# Reading a Nanobody Interface on a Phage DUF3846 Protein

The target is a DUF3846 domain-containing protein from an uncultured Caudovirales phage; DUF stands for "domain of unknown function". The binder is a nanobody, a single antibody domain that grips mainly through three loops, CDR1, CDR2 and CDR3.

Target sequence: MFQHKAVIIHTNGSKSVVEFNEETEYDVLSGAVGGYIERVTMRNEVDMWVNEEGKLNGLPQNPIATAIWQDSYGNTDVIVGDVIFTCDSDTEGNILGLSEAQIEELLAYNSRLWTMESFVRDSFA

Starting binder sequence: QVQLQESGGGLVQAGGSLRLSCAASGNTRRIIAMGWYRQAPGKEREFVASIILGRNTHYADSVKGRFTISRDNAKNTVYLQMNSLKPEDTAVYYCAVAYSSRIRRPEAVDYWGQGTQVTVSS

Predicted structure:
Amino acid sequence: MFQHKAVIIHTNGSKSVVEFNEETEYDVLSGAVGGYIERVTMRNEVDMWVNEEGKLNGLPQNPIATAIWQDSYGNTDVIVGDVIFTCDSDTEGNILGLSEAQIEELLAYNSRLWTMESFVRDSFA
Amino acid sequence: QVQLQESGGGLVQAGGSLRLSCAASGNTRRIIAMGWYRQAPGKEREFVASIILGRNTHYADSVKGRFTISRDNAKNTVYLQMNSLKPEDTAVYYCAVAYSSRIRRPEAVDYWGQGTQVTVSS
Repeated sequence: MFQHKAVIIHTNGSKSVVEFNEETEYDVLSGAVGGYIERVTMRNEVDMWVNEEGKLNGLPQNPIATAIWQDSYGNTDVIVGDVIFTCDSDTEGNILGLSEAQIEELLAYNSRLWTMESFVRDSFA
Repeated sequence: QVQLQESGGGLVQAGGSLRLSCAASGNTRRIIAMGWYRQAPGKEREFVASIILGRNTHYADSVKGRFTISRDNAKNTVYLQMNSLKPEDTAVYYCAVAYSSRIRRPEAVDYWGQGTQVTVSS
């Protein structure tokens, strides 16, 4: 049956494309972040899902996800733990899958921002 | 802010049924989970049922098989169908809303309803 696509970005910089549908979405999202989920609305019709307890549990910073956040909102937060991206929800609250253009943009993000020098930049004042 | 409007409580004989409703309004975009808690006199508020992302359901052991939670996403309304009611189900039932999937812990609930009384007579 039709599957939506999402992108996982790990704290070590690795990325993967995964599939979900309305029956598997919670297990996919929760599994990717490793716990309880929290939705972070991004610009450009993309949602980022994070571990709701990530900072409480001391999960490591996610340099790529933090950089994506900062491109949208500036140095206002630090993203921790593995994250998963979906498209925004429709007007009925259904979680939508990423378009091919959105996937391509997320996958390409790694090469621009993941370096030793960019990793030392303070992402949260 | 989210406002919650509960309805459907009342008096029912043991073995009967009731259907609770809770409509959320306001800034509902961030709602991840909705559910129900209950509090009997002299007891702590306890988890009853939750629905995450409109589909993933969980129930307290004491109500499994008798209660069914569902959500109408378009109306931001959660329902609790309570069948085979017992006197021990007597309580004030509270609608709960959370911005995370951690709704089964009361401290993670972001908004509570005012409560609706359910009384099950023997």

Numbering simply counts along each chain, with no antibody scheme. The site on the target combines a short helix (E25, Y26, D27, L29), strands carrying I37, E38, R39, T41 and W49, and loops holding E22, E23, Y36, E52, E53, T91 and E92. Greasy and aromatic side chains therefore sit among many acids, with R39 as a basic exception.

Structures and outcomes here are all computed, with binding judged from modelled complexes; nothing was measured. Each round changes the current lead, which at first is the starting design.

## The I37 strand and the acids E52 and E53

Take I32D + S101D + R102Y: is the predicted binding tighter, looser, or the same? In CDR1, I32 packs against the target's I37, R39 and W49. In CDR3, S101 packs on Y26 and hydrogen-bonds to I37 through both backbone and side chain, while R102 packs on Y36 and E53 and forms salt bridges with E52 and E53.

Much looser, by prediction, so the starting design remains the lead. The model finds no reliable placement for the new residues. A likely reason is charge: two acids come in and a base goes out, facing a target already rich in acids.

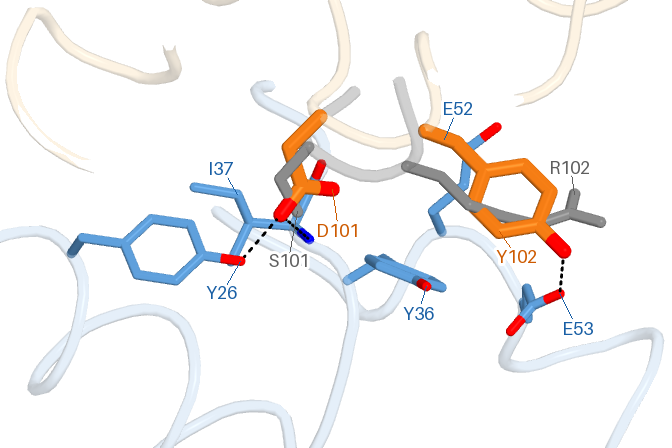
Close-up of S101D and R102Y, with old side chains gray, new ones orange, and the target's Y26, Y36, I37, E52 and E53 blue. Throughout, dashed lines are the polar contacts of just the one model drawn; the text goes by what most predictions agree on, which may be fewer bonds.

Is the M34W + S100T + R102K variant a poorer binder than the current lead? M34, in CDR1, has no steady contact with the target. S100 packs on E52, and R102 holds the contacts just described.

No, it is predicted to be a better one, and it becomes the current lead. W34 still has no steady contact. T100 hydrogen-bonds to the backbone of I37, and K102 keeps the packing and both salt bridges, as expected when one basic residue replaces another. Nearby, the binder's R30 now packs on R39, despite the like charges, and hydrogen-bonds to T41, while I32 no longer packs on R39. The three changes share the credit.

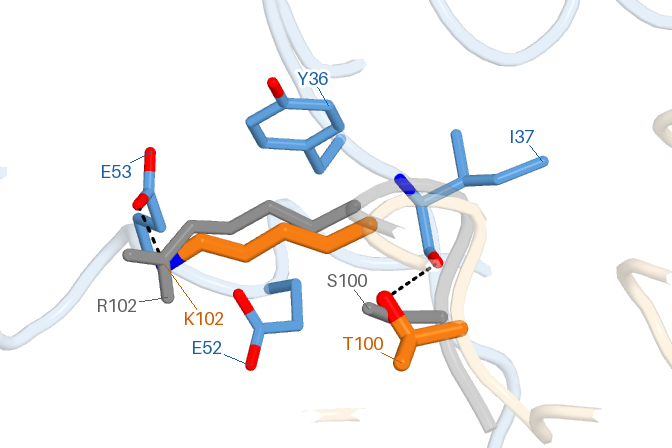
Close-up of R102K and S100T, with the target's Y36, I37, E52 and E53.

What's the verdict on R29S + T100S + S101M? In the current lead, R29 of CDR1 forms a salt bridge with D88, hydrogen-bonds to the backbone of S89 and packs on T91. T100 hydrogen-bonds to the backbone of I37, and S101 packs on Y26 and I37 while keeping its hydrogen bonds to I37.

Strongly unfavourable: binding is predicted to weaken a great deal, and the lead stands. No trustworthy pose emerges for the three residues. One plausible factor is that methionine cannot replace the hydrogen bond made by the serine side chain, but the changes were not separated.

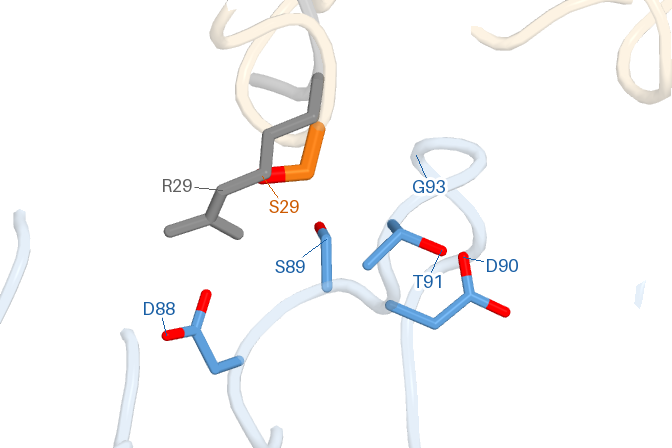
Close-up of R29S, with the target's D88, S89, D90, T91 and G93.

## Y36 and the ground under CDR1

Is R104D, on its own, likely to hurt the interaction? R104 sits in CDR3 and makes no steady contact with the target.

Yes, it is predicted to hurt, plainly though not drastically, and the change is not kept. D104 only grazes Y36. So slight a contact does not explain the loss.

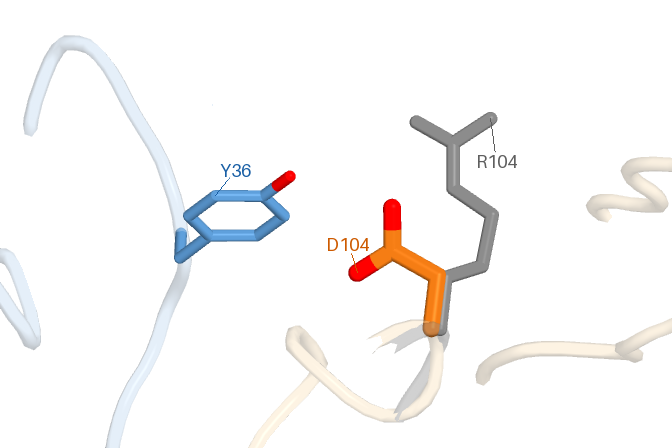
Close-up of R104D, with the target's Y36.

Say we engineer R29D + I52V + K102R into the binder. Gain, loss, or no real change? R29 has its salt bridge to D88 and its contacts with S89 and T91. I52, in CDR2, packs on Y26, and K102 pairs with E52 and E53 while packing on Y36 and E53.

A large loss, according to the prediction, and the lead is unchanged. The modelled interface is too uncertain to give new contacts. R29D puts an acid where a base faced D88, so repulsion may contribute. K102R merely restores the residue of the starting design.

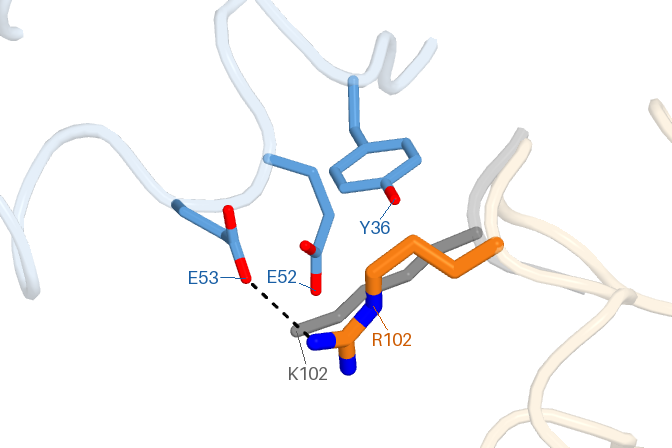
Close-up of K102R, with the target's Y36, E52 and E53.

Would R29L + R104D be a gain or a loss? R29 still has the contacts around D88, S89 and T91, and R104 still has no steady partner.

A gain, the model predicts, and this variant becomes the current lead. L29 packs on E92, and D104 hydrogen-bonds to Y36. Elsewhere, the backbone of G54 in CDR2 hydrogen-bonds to E25, and S101 hydrogen-bonds to Y26. Since R104D alone is predicted to be worse, R29L appears to make the difference, at least alongside D104. The contacts at position 29 don't show why; the new hydrogen bonds elsewhere may help.

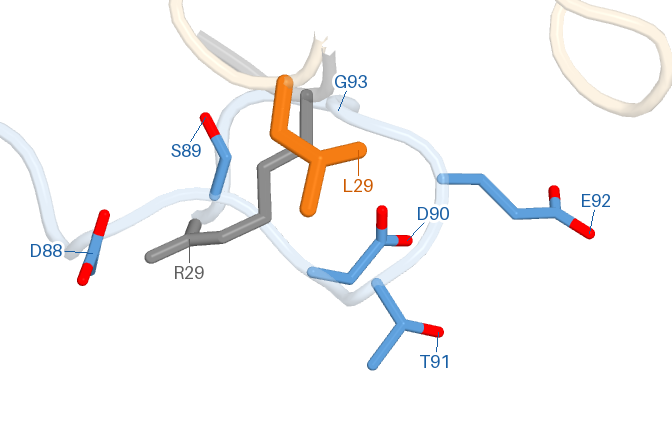
Close-up of R29L, with the target's D88, S89, D90, T91, E92 and G93.

## The patch around Y26, I37, W49 and I95

Is I31T + L53T + R105Y predicted to be tighter, looser, or the same? I31 in CDR1 and R105 in CDR3 lie at the margins, lightly touching R39 and Y36 respectively. L53, in CDR2, packs on E25, Y26 and I95.

Much looser, on the model's prediction, so the lead is kept. T31 still only skims R39, and Y105 now packs on Y36. T53 gains a hydrogen bond to E25 and keeps I95, but loses Y26. Threonine is smaller and more polar than leucine, which probably suits this greasy spot less well, though the loss belongs to all three changes together.

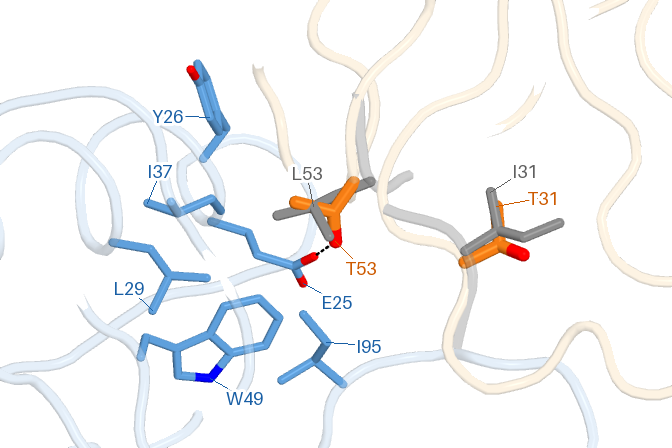
Close-up of L53T and I31T, with the target's E25, Y26, L29, I37, W49 and I95.

Is the L53F + N56S + T100S variant a poorer binder than the current lead? L53 packs on E25, Y26 and I95, N56 of CDR2 packs on Y26, and T100 packs on E52.

No, it is predicted to be about equivalent, and the lead stays as it was. F53 reaches further, adding the target's L29, I37 and W49. S56 still packs on Y26, and S100 packs on E38 as well as E52. Meanwhile I32 loses I37 and E38, and G54 loses its backbone hydrogen bond to E25. The larger aromatic ring may gain contacts in one place at the expense of others.

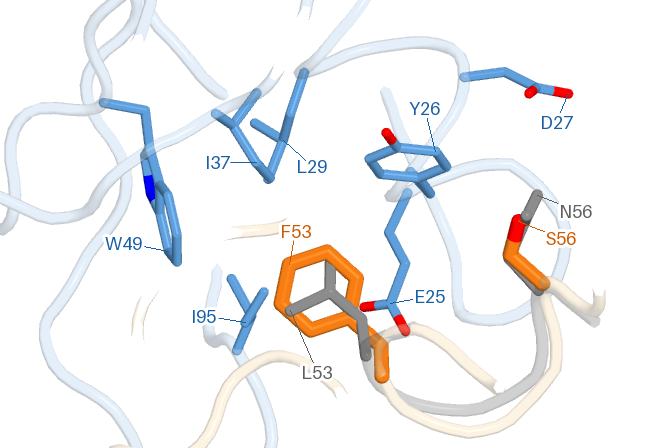
Close-up of L53F and N56S, with the target's E25, Y26, D27, L29, I37, W49 and I95.

What's the verdict on I32W + L53F + S101G? I32 packs on I37, E38 and W49, and L53 on E25, Y26 and I95. S101 packs on Y26 and I37, and hydrogen-bonds to Y26 and to the backbone of I37.

Very unfavourable, with much weaker binding predicted; the lead holds. The variant has no dependable pose to inspect. Glycine has no side chain with which to replace serine's hydrogen bonds, a possible part of the loss, but no single change can be blamed.

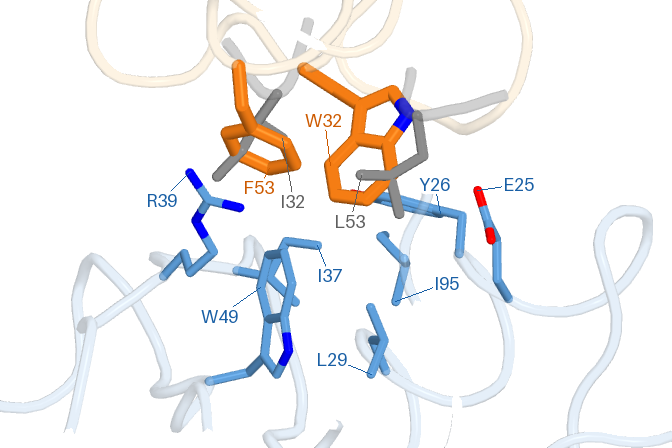
Close-up of I32W and L53F, with the target's E25, Y26, L29, I37, R39, W49 and I95.

## CDR2 against E22, E25 and Y26

Is I52V + G54T + D104Y likely to hurt the interaction with the target? I52 packs on Y26, the backbone of G54 hydrogen-bonds to E25, and D104 hydrogen-bonds to Y36.

Yes, severely, if the prediction holds, and the variant is dropped. Yet V52 still packs on Y26. T54 packs on E22 and adds a side-chain hydrogen bond to E25, and Y104 both packs on and hydrogen-bonds to Y36. The binder's L29 also picks up T91, and L53 picks up I37. Against this, S101 loses its contacts with Y26. On balance, the contacts do not account for so large a drop.

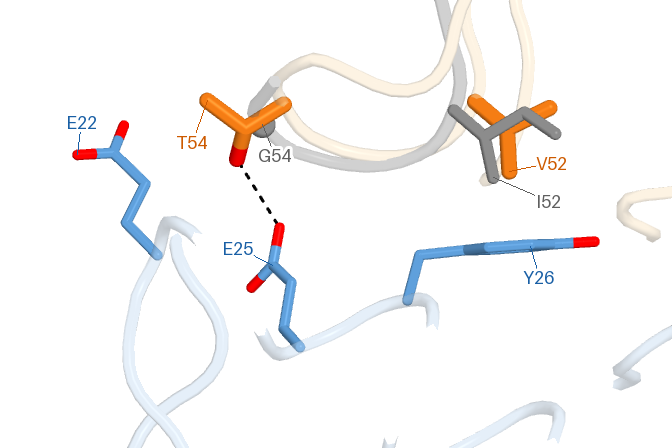
Close-up of G54T and I52V, with the target's E22, E25 and Y26.

Say we engineer G54A alone. Gain, loss, or no real change? G54 contributes its backbone hydrogen bond to E25.

A gain in predicted binding, and the variant becomes the current lead. A54 keeps that hydrogen bond and also packs on E22, while I32 gives up its packing on E38. The likely reason is small and simple: alanine's methyl group offers a surface that glycine lacks.

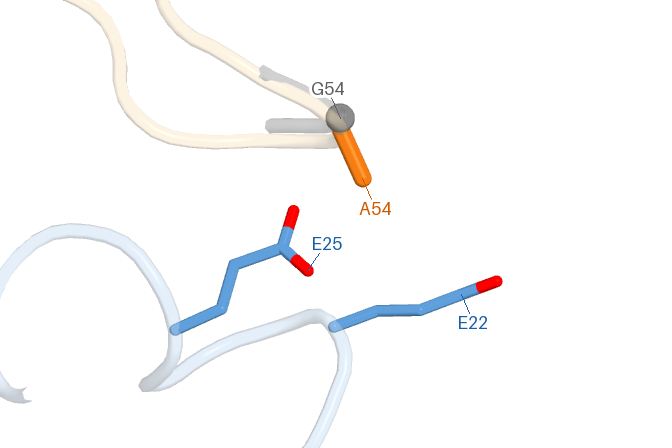
Close-up of G54A, with the target's E22 and E25.

Would I52L + D104Y be a gain or a loss? I52 packs on Y26, and D104 both packs on and hydrogen-bonds to Y36.

A heavy loss, by prediction, leaving the lead in place. The model cannot position either new side chain with confidence, so the contacts offer no explanation, and this pair alone cannot say which change matters more.

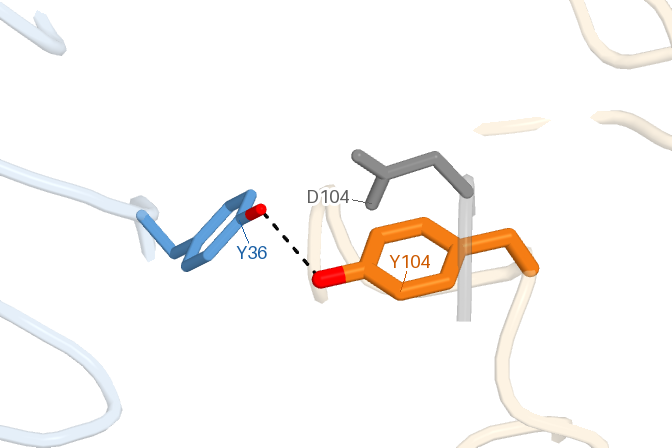
Close-up of D104Y, with the target's Y36.

Now I52L by itself: is the predicted binding tighter, looser, or the same? The old residue's one listed partner is again Y26.

Far looser, the prediction says, and the lead does not move. L52 still packs on Y26, although D104 loses its hydrogen bond to Y36. Leucine matches isoleucine in size and greasiness but branches differently, so side-chain shape may matter here.

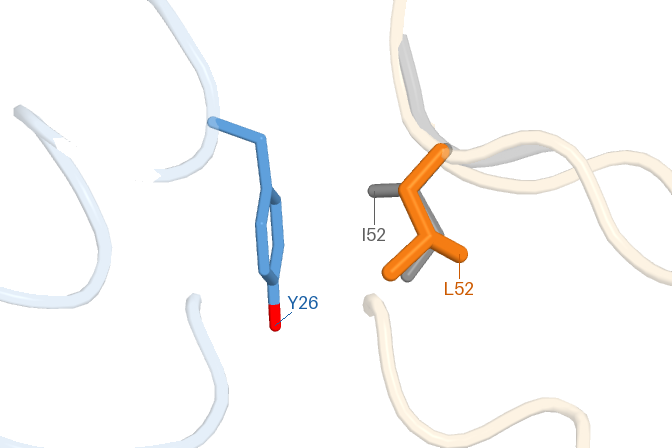
Close-up of I52L, with the target's Y26.

## From the helix across to the strands

Is the L53P + S101L variant a poorer binder than the current lead? L53 packs on E25, Y26 and I95. S101 packs on Y26 and I37, with hydrogen bonds to both.

Yes, a far poorer one, as predicted, and the lead survives. The new contacts can't be read with any assurance. Leucine at 101 cannot make serine's side-chain hydrogen bonds, which may be part of the problem; the share due to L53P is unknown.

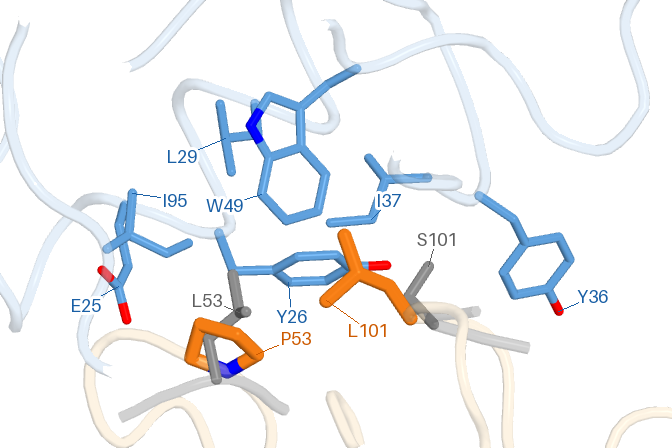
Close-up of L53P and S101L, laid onto the earlier design's pose, with the target's E25, Y26, L29, Y36, I37, W49 and I95.

What's the verdict on L29T + L53G + R55D? L29 packs on E92, and L53 on E25, Y26 and I95. R55, in CDR2, packs on E22 and E23 and forms salt bridges with both.

Unfavourable, with a steep drop in predicted binding, so nothing is carried forward. The computed pose is again too unsure to interpret. R55D would set an acid against two acids, a probable contributor within the group.

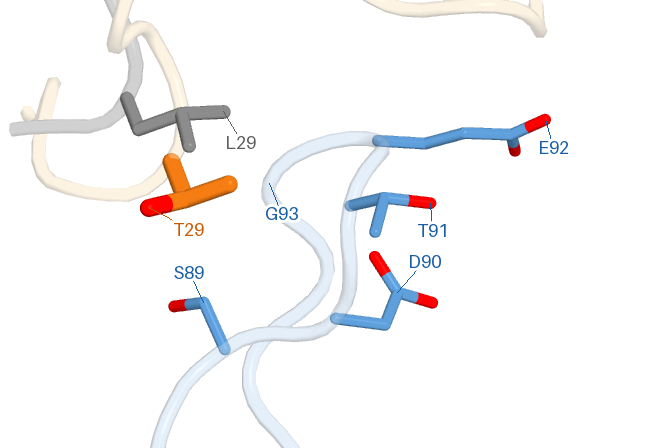
Close-up of L29T, with the target's S89, D90, T91, E92 and G93.

Is I32W + T100L likely to hurt the interaction? I32 packs on I37 and W49, and T100 packs on E38 and E52.

Yes, badly, the model expects, and the lead remains. W32 actually adds R39, L100 keeps both its partners, and K102 gains packing on E52. But L29 loses E92, and S101 loses its packing and hydrogen bond to Y26. Perhaps the bulkier side chains disturb their neighbours.

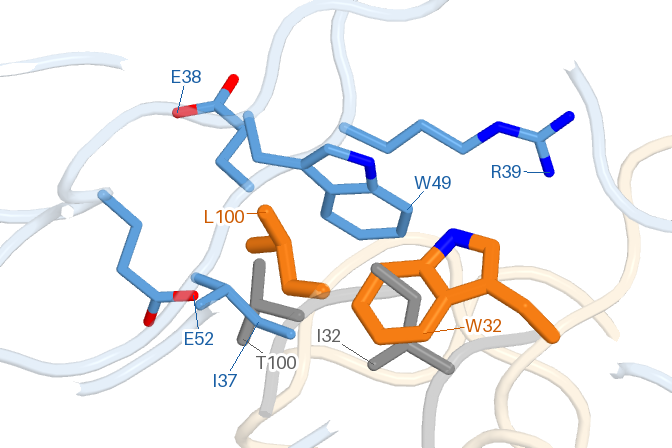
Close-up of I32W and T100L, with the target's I37, E38, R39, W49 and E52.

Say we engineer A54G + N56I. Gain, loss, or no real change? A54 packs on E22 and holds the backbone hydrogen bond to E25, and N56 packs on Y26.

A large predicted loss, and the lead is retained. G54 has no steady contact, while I56 still packs on Y26. I32 loses I37, R55 loses its salt bridge to E23, and the framework residue N73 loses a hydrogen bond to N94. A54G simply undoes the earlier G54A gain, which was more modest than this drop, so N56I probably hurts too, perhaps because it replaces a polar side chain with a greasy one.

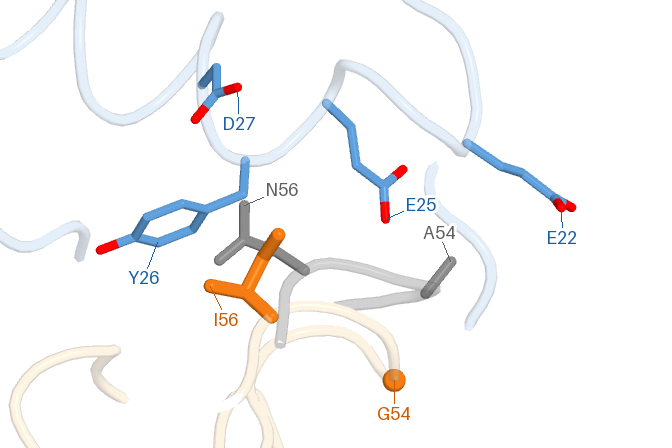
Close-up of N56I and A54G, with the target's E22, E25, Y26 and D27.

Would I52T be a gain or a loss for binding? I52 packs on Y26, as before.

A loss, and a large one by prediction, so the lead is unchanged. No firm pose is available for T52. Threonine is smaller and more polar than isoleucine, which may weaken packing. I52L also fares badly, however, so greasiness alone does not seem to be enough.

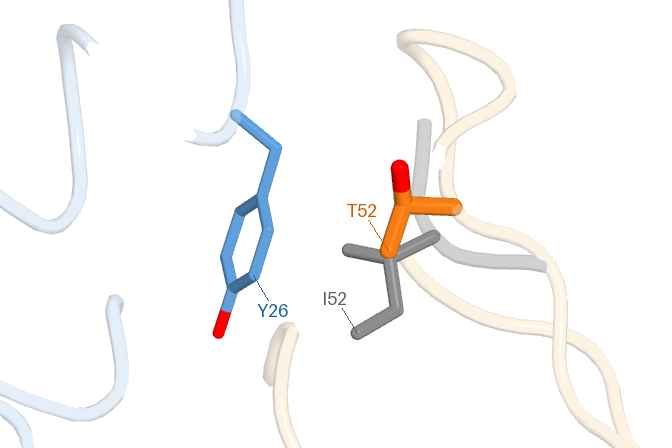
Close-up of I52T, laid onto the earlier design's pose, with the target's Y26.

## The complete interface

The best design overall is the one that took up G54A. It carries R29L, M34W, G54A, S100T, R102K and R104D relative to the start, and is predicted to bind far better, with a confidently modelled interface.

Final binder sequence: QVQLQESGGGLVQAGGSLRLSCAASGNTLRIIAWGWYRQAPGKEREFVASIILARNTHYADSVKGRFTISRDNAKNTVYLQMNSLKPEDTAVYYCAVAYTSKIDRPEAVDYWGQGTQVTVSS

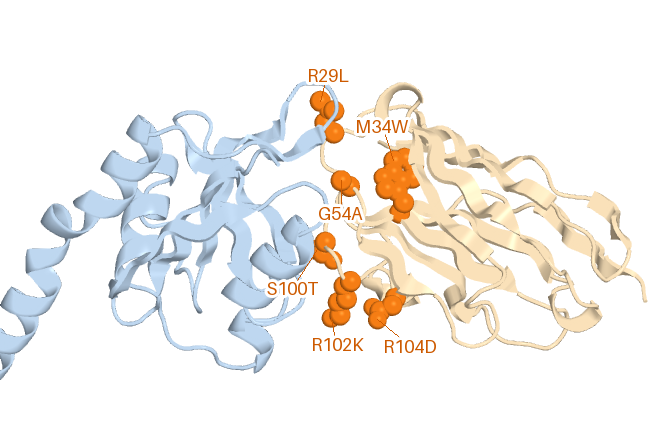
The whole final complex, with the target pale blue, the binder pale orange, and the side chains that differ from the start shown as orange spheres.

## What this target wants from a binder

The clearest preference is for isoleucine at 52, against Y26. Leucine and threonine are each predicted to cost a great deal on their own, and valine appears only in losing groups. Alanine at 54 is also favored: it adds packing on E22 while keeping the backbone hydrogen bond to E25.

Around the greasy patch, the predictions favor I32 and L53. Aspartate and tryptophan at 32 appear only in losing combinations, as do threonine, proline and glycine at 53. Phenylalanine at 53 is tolerated in one combination but not in another. Serine at 101 joins Y26 to I37, and every group replacing it loses heavily, though no replacement was tested alone.

Facing the acids, the predictions favor a basic residue at 102, where lysine and arginine both make salt bridges with E52 and E53, and arginine at 55, opposite E22 and E23. Acids at these contacts look like a poor bet, though R55D was tested only in a group. Position 104 is subtler: aspartate is unfavorable alone beside R29, yet belongs to the best design beside L29.

At 29, leucine is favored in that setting. Threonine at 100 and asparagine at 56 also serve well; serine at both is tolerated together with L53F, while isoleucine at 56 is probably harmful. W34 arrived in a successful group but touches nothing steadily, so its own value remains open.

The broader lesson is to match greasy side chains to the patch and basic ones to the acids, and to treat a longer list of contacts with caution: several variants kept or gained contacts and were still predicted to bind much less well.